# Reshaping a nanobody against a bacterial integron cassette protein

The surface we wanted to understand was a patchwork of helices, loops and a little strand, where a nanobody covered a putative integron gene cassette protein from bacteria. Every structure and outcome here came from computation, with nothing measured at the bench.

The target, possibly one domain of the protein: MPFAPIDLDAYVELHMQANPDEDPKDLRTRLKEALTARLAGQKCDCGNPIWVVGSASAGHACFTCITLEAAPDDDYEIAGACTDDEL

The starting nanobody, our initial working design: EVQLVESGGGLVQAGGSLRLSCAASGFTFSEYLMGWYRQAPGKQRVVVASINSEGRTIYSNSVKGRFTISRDNAKNTVYLQMNSLKPEDTAVYYCAKIESLLGGRHSIYRFYWGQGTQVTVSS

In silico complex, binder last:
């Protein structure tokens, strides 16, 4: 369905497997910042909730603005950000 | 090696226009989602416009109707035409290549960035 929820630390591990040249401490910090912003109600400029996983790389924006996909197809989202409608 | 080199930034008065270019190399340009992002001082980098391999586009609400993203696959170049510029458009503009490493399902996205080009809009 839309998002596959994932624990933040588990996502960092997966991201580093695909992006071994990145700094995992920096990624973790950016993910936590994006998650905090999402839980505080920050929205993308388009009005949709920000996508925490993508926002750690692209700046705070929603899934569609980052990927040009209408909806996620089992793409990861940090579990703390997921709502019932996104699962 | 993926390389993205932005150009076309500068100082312009409000109401003016600029055209940004991003020369891409090191990958099959026509197959990838490309975007323009911007970062104002002290703020997060945010998406301005994106264009996919099929030519579909999306724009942030703050630039709709004023900015146009386009691509020229023969020249491996993505453009941002910026019209009716406002002081709040002042930022460093970055070209981005975005790829999905696992084809959409459980994807890990990788972002490649240029060094950026400064746009300054004076009032």
């Amino acid at each position: 369905m839309p998002f596959a929820p994932i624990d933040l630390d588990a996502y960092v591990e997966l991201h580093m497997q695909a992006n071994p040249d990145e700094d995992p401490k920096d990624l973790r910090t950016r993910l936590k910042e994006a998650l905090t912003a999402r839980l505080a109600g920050q929205k993308c400029d388009c009005g949709n909730p920000i996508w925490v996983v993508g926002s750690a790389s692209a700046g705070h924006a929603c899934f569609t603005c980052i990927t040009l996909e209408a909806a996620p197809d089992d793409d990861y989202e940090i579990a703390g950000a997921c709502t019932d409608d996104e699962l | 090696e993926v390389q993205l080199v932005e150009s076309g930034g500068g100082l312009v008065q409000a109401g003016g226009s600029l055209r940004l270019s991003c020369a891409a190399s090191g990958f099959t340009f026509s197959e990838y989602l490309m975007g323009w992002y911007r970062q104002a001082p002290g703020k997060q980098r945010v998406v301005v416009a994106s264009i996919n391999s099929e030519g579909r586009t999306i724009y942030s609400n703050s630039v709709k109707g004023r900015f146009t993203i386009s691509r020229d696959n023969a020249k491996n170049t993505v453009y941002l035409q910026m019209n009716s510029l406002k002081p709040e458009d002042t930022a460093v503009y970055y070209c981005a290549k975005i790829e999905s490493l696992l084809g959409g399902r459980h994807s890990i996205y990788r972002f490649y960035w240029g060094q950026g080009t400064q746009v300054t809009v004076s009032s």

Residues were numbered sequentially along each chain, not by an antibody scheme, and all mutations were in the binder.

## G104R+F111L

We began in CDR3, where G104 grazed target D73 and D75, and F111 rested against target S57, A58 and I66. With G104R+F111L, predicted binding went down sharply. No reliable pose emerged, so we could not tell which mutation was responsible.

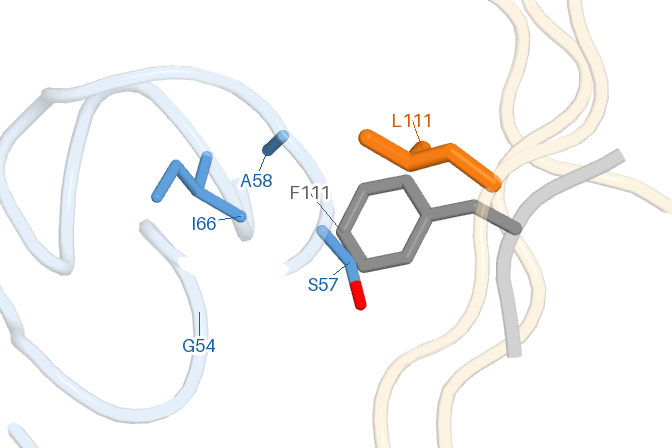
F111L beside target S57, A58 and I66, with the old side chain gray, the new one orange and target residues blue. In every panel, a dashed line is a polar contact in that particular model; the text follows the consensus of the predictions, so the two can differ.

## I58K+R110K

In CDR2, I58 lay against target T64, C65 and L68, while R110 in CDR3 hydrogen-bonded to target A18 and N19. After I58K+R110K, the complex was predicted to form more readily, and this became the working design. K58 kept the same neighbours, K110 held on to N19, and binder R105 gained a salt bridge to target D73, which may have helped.

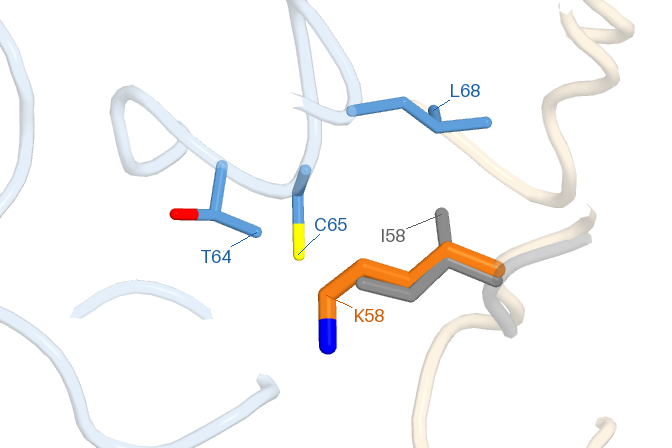
I58K beside target T64, C65 and L68.

## I51T+G104D

I51 in CDR2 only brushed target L68, as G104 did the acidic target run D73 to D75. What followed from I51T+G104D was essentially no net effect on predicted binding, and neither mutation was kept. D104 found no lasting partner, and binder R105 lost its salt bridges to target D73 and D74, suggesting that those were dispensable.

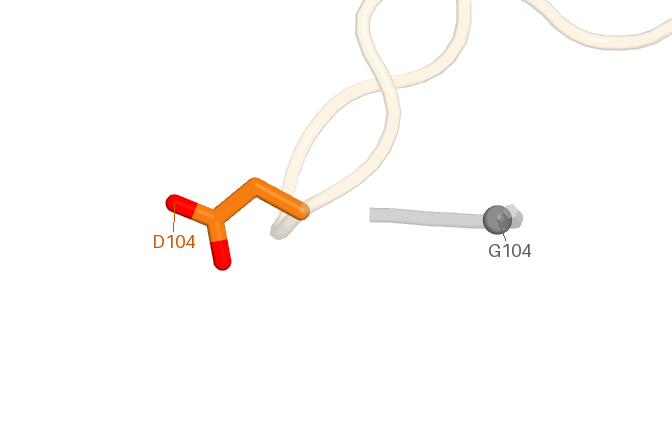
G104D, with the old binder laid onto the new pose and no target residue near enough to draw.

## L33I+H106P

L33 in CDR1 leaned on target T67 and L68; H106 in CDR3 hydrogen-bonded to target D74 and touched target Y76. With L33I+H106P, modelled binding went down. I33 reached only T67, and P106 only Y76. Proline has no backbone hydrogen to donate, which may explain some of the lost bonding.

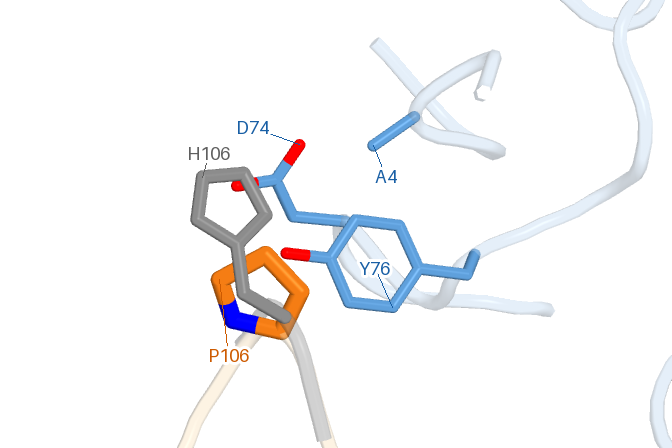
H106P beside target A4, D74 and Y76.

## L33V+S107G

L33V+S107G shortened that same leucine and removed a CDR3 serine that skimmed target D75 and Y76. The complex was expected to form less readily. Valine hardly reached target T67 and L68, and binder K110 lost its hydrogen bond to target N19. Poorer packing or a floppier loop could have been responsible.

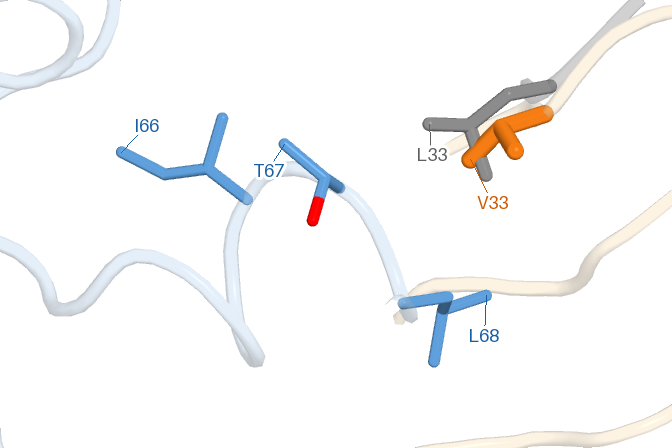
L33V beside target I66, T67 and L68.

## I108L+Y109D

In CDR3, I108 nestled among target Y11, L14, H15, A18 and Y76. Its neighbour Y109 lay against target W51 and T67 and hydrogen-bonded to target D75. The predicted consequence of I108L+Y109D was severe impairment, with no dependable pose. Plausibly, a carboxylate was a poor substitute for an aromatic ring so near a target aspartate.

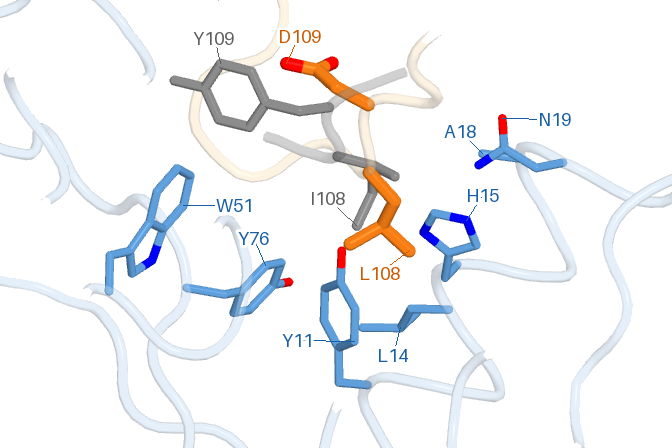
I108L+Y109D among target Y11, L14, H15, A18, W51 and Y76.

## H106T+Y109N

H106T+Y109N put small polar groups in place of the histidine at target D74 and the tyrosine at target W51 and T67. Computed binding fell steeply. T106 retained only target Y76, N109 made little contact, and the nanobody shifted, pulling its L33 off the target. The two rings may have helped fix its position.

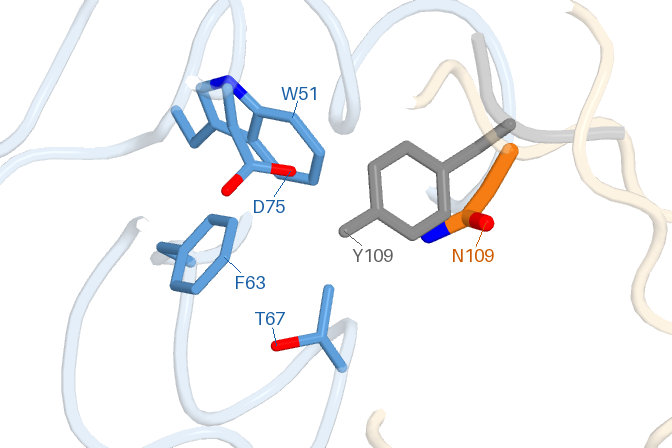
Y109N beside target W51, T67 and D75.

## S50R+T57M+Y109D

In CDR2, S50 hydrogen-bonded to the backbone of target C65 and touched target L68, which binder T57 grazed. With both replaced along with the tyrosine, in S50R+T57M+Y109D, the complex was predicted to form far less readily. The pose moved: R50 bonded to target T67, and D109 to target Y11 and S57. Those new hydrogen bonds apparently could not repay the lost packing.

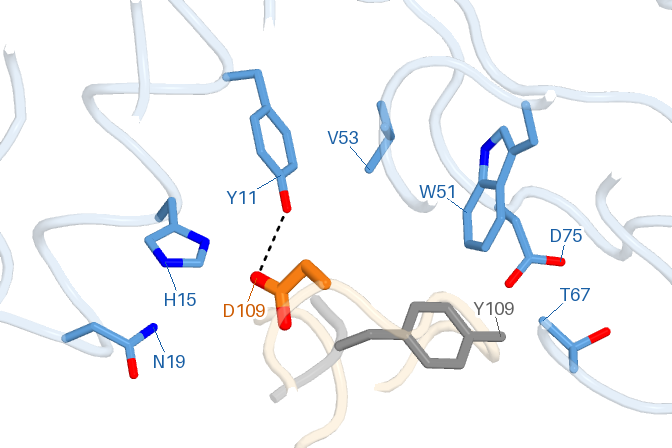
Y109D with target Y11, W51, T67 and D75.

## N52S+H106S+Y109R

N52S+H106S+Y109R altered a CDR2 asparagine resting on target L68, together with the same two CDR3 rings. What followed for modelled binding was heavy impairment. R109 formed salt bridges with target E69 and D75 and kept target W51, but lost target T67; S52 scarcely reached L68. Charge pairing seemed insufficient when packing thinned in several places.

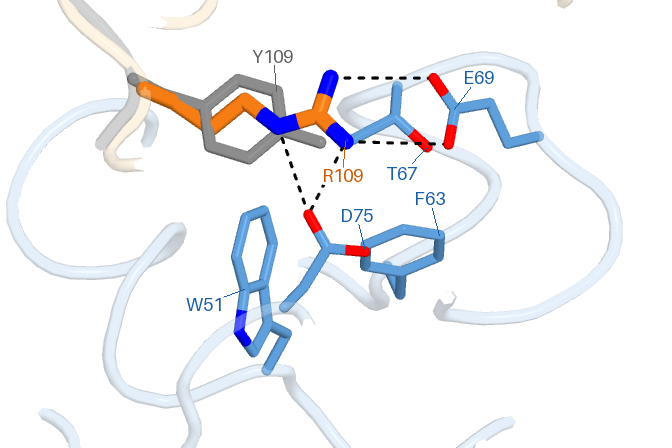
Y109R beside target W51, T67, E69 and D75.

## L101F+Y109R

L101F+Y109R paired that arginine with a change to the CDR3 leucine touching target A18. Predicted binding stayed roughly flat, and the working design stood. F101 made no stable contact, but R109 lay against both target W51 and T67 while bridging to target E69 and D75. Arginine could evidently stand in for tyrosine here, perhaps because its long side chain preserved the packing.

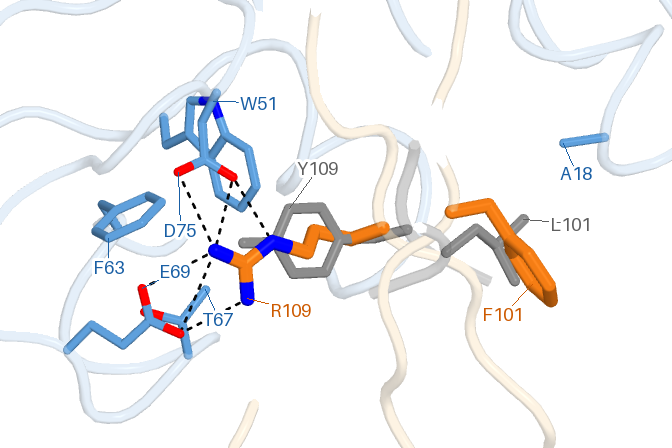
L101F+Y109R with target A18, W51, T67, E69 and D75.

## L33H+T57F

L33H+T57F brought rings to the leucine on target T67 and L68 and to the threonine at the edge of L68. The modelled complex formed less readily. H33 kept both partners and F57 remained peripheral, so the contacts did not explain the loss.

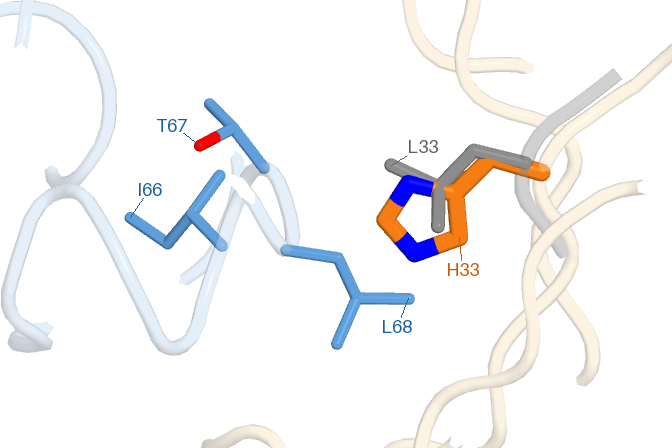
L33H beside target I66, T67 and L68.

## R56Y+S107R

R56 in CDR2 had only glancing contact with target L68, as did S107 with target D75 and Y76. R56Y+S107R brought a predicted enhancement of binding, and both mutations joined the working design. Y56 stayed marginal, whereas R107 formed salt bridges with target E69 and D75, and the nearby binder backbone gained hydrogen bonds to target Y76. A positive charge reaching those acids was the likelier contributor.

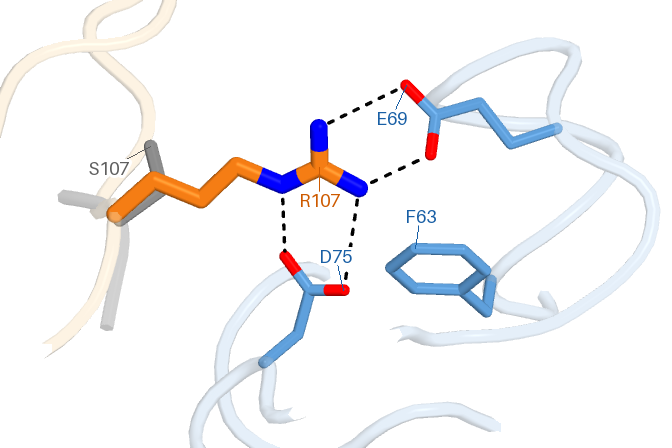
S107R beside target F63, E69 and D75.

## L33V+R107S+F111W

L33V+R107S+F111W trimmed the CDR1 leucine, removed the newly bridging arginine and enlarged the ring on target S57, A58 and I66. Predicted binding went far down. W111 kept those neighbours, but the salt bridges from position 107 vanished and V33 lost target T67. These losses probably mattered, though the variant could not separate them.

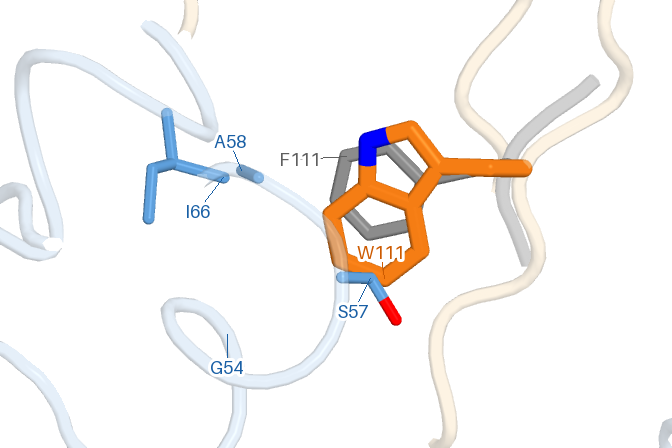
F111W beside target S57, A58 and I66.

## Y109L+F111W

Y109L+F111W combined that tryptophan with a leucine replacing the tyrosine at target W51, T67 and D75. The complex was expected to form less readily. L109 held only W51, while W111 kept the phenylalanine's partners. Hydrophobicity alone seemed too little at position 109.

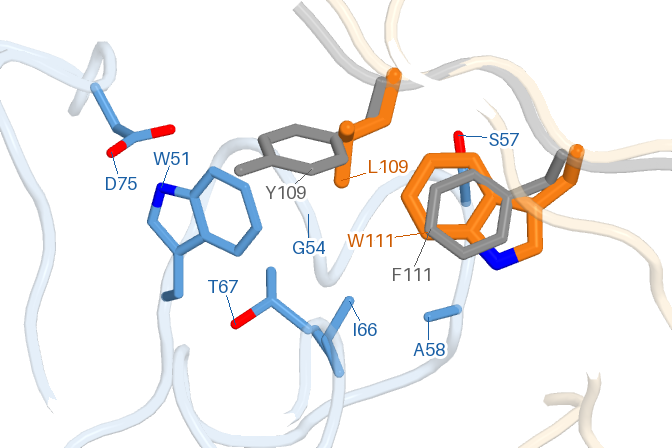
Y109L+F111W among target W51, S57, A58, I66, T67 and D75.

## R107G+Y109R

Binder R107 and Y109 both engaged target D75, and R107G+Y109R effectively moved the arginine from one position to the other. The computed result for binding was major impairment. R109 took over the bridges to target E69 and D75 but missed target T67, and CDR3 lost backbone hydrogen bonds to target Y76. One arginine apparently could not do both jobs.

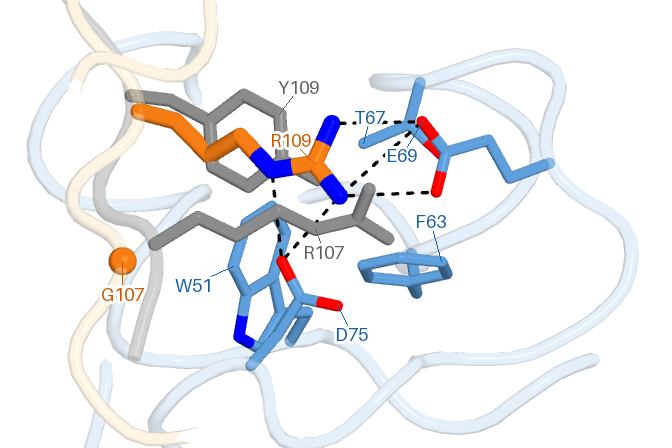
R107G+Y109R beside target W51, T67, E69 and D75.

## E54D+L102R+F111W

Neither E54 in CDR2 nor L102 in CDR3 had a lasting target partner, while F111 still sat on target S57, A58 and I66. With E54D+L102R+F111W, predicted binding went up, and all three were carried forward.

D54 remained unengaged, but R102 made a salt bridge and a hydrogen bond with target D73. W111 touched S57 and bonded through its backbone to target N19, and framework Q44 moved from target H60 to target R30, S55 and A56. The new charge pair, this resettling, or both could explain the gain.

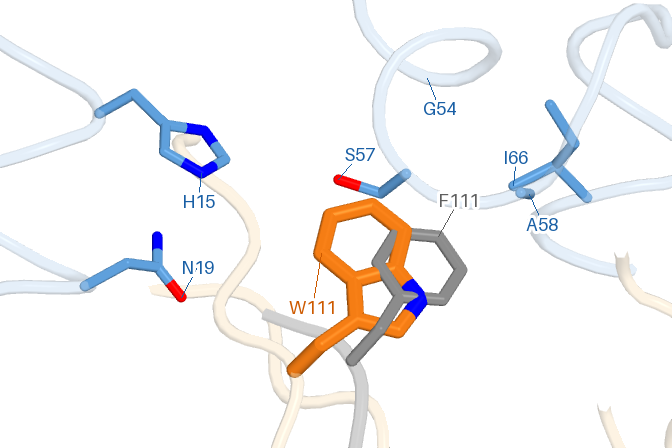
F111W with target N19, S57, A58 and I66.

## L101I+R107G

By now L101 merely grazed target A18, while R107 bridged to target E69 and D75 and shared a backbone hydrogen bond with target D74. After L101I+R107G, the complex was predicted to form less readily. I101 changed little, but glycine lost all those bonds, and binder R102 lost its bridge to target D73. R107 may therefore have steadied the surrounding loop too.

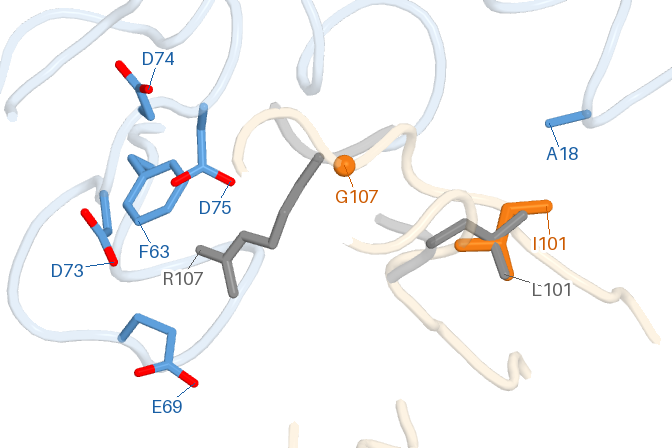
L101I+R107G with target A18, E69, D73, D74 and D75.

## K58I+R102F+R107S

K58I+R102F+R107S removed the lysine over target T64, C65 and L68 and two arginines facing the target's acidic loop. Modelled binding dropped sharply. I58 kept the same partners, but F102 turned to target A18, S107 hardly touched anything, and framework Q44 lost its recent contacts. The missing salt bridges were the most plausible cause.

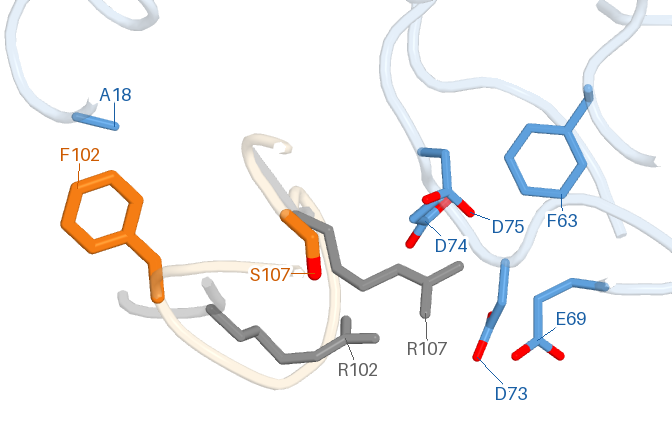
R102F+R107S with target A18, E69, D73, D74 and D75.

## I58K+R110K+R56Y+S107R+E54D+L102R+F111W

The best design overall carried these seven mutations. It was predicted to bind far better than the starting nanobody, with a confidently modelled interface.

Its sequence: EVQLVESGGGLVQAGGSLRLSCAASGFTFSEYLMGWYRQAPGKQRVVVASINSDGYTKYSNSVKGRFTISRDNAKNTVYLQMNSLKPEDTAVYYCAKIESLRGGRHRIYKWYWGQGTQVTVSS

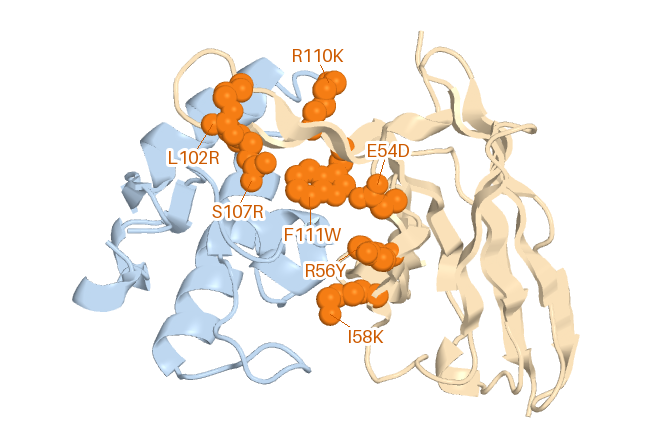
The whole final complex, with the target pale blue, the binder pale orange and the mutated side chains as orange spheres.

So what did this target want? Mutations always came in groups, so our answer remained an inference. The predictions favored arginine at binder position 107, facing target E69 and D75, and probably at 102, facing target D73. Beside those charges they favored shape: H106 against target D74 and Y76, I108 among target Y11, L14 and Y76, and a side chain at 109 that spanned target W51 and T67 while bonding to target D75. Tyrosine did that, and arginine managed it in one setting.

Elsewhere they favored leucine at binder position 33 over target T67 and L68, and accommodated lysines at 58 and 110 and an aromatic ring at 111. They argued against replacing L33 or H106, shrinking R107, or putting a short or acidic side chain at 109. Positive charge was no general remedy: it seemed to improve predicted binding where it reached the target's acids and left the central packing intact.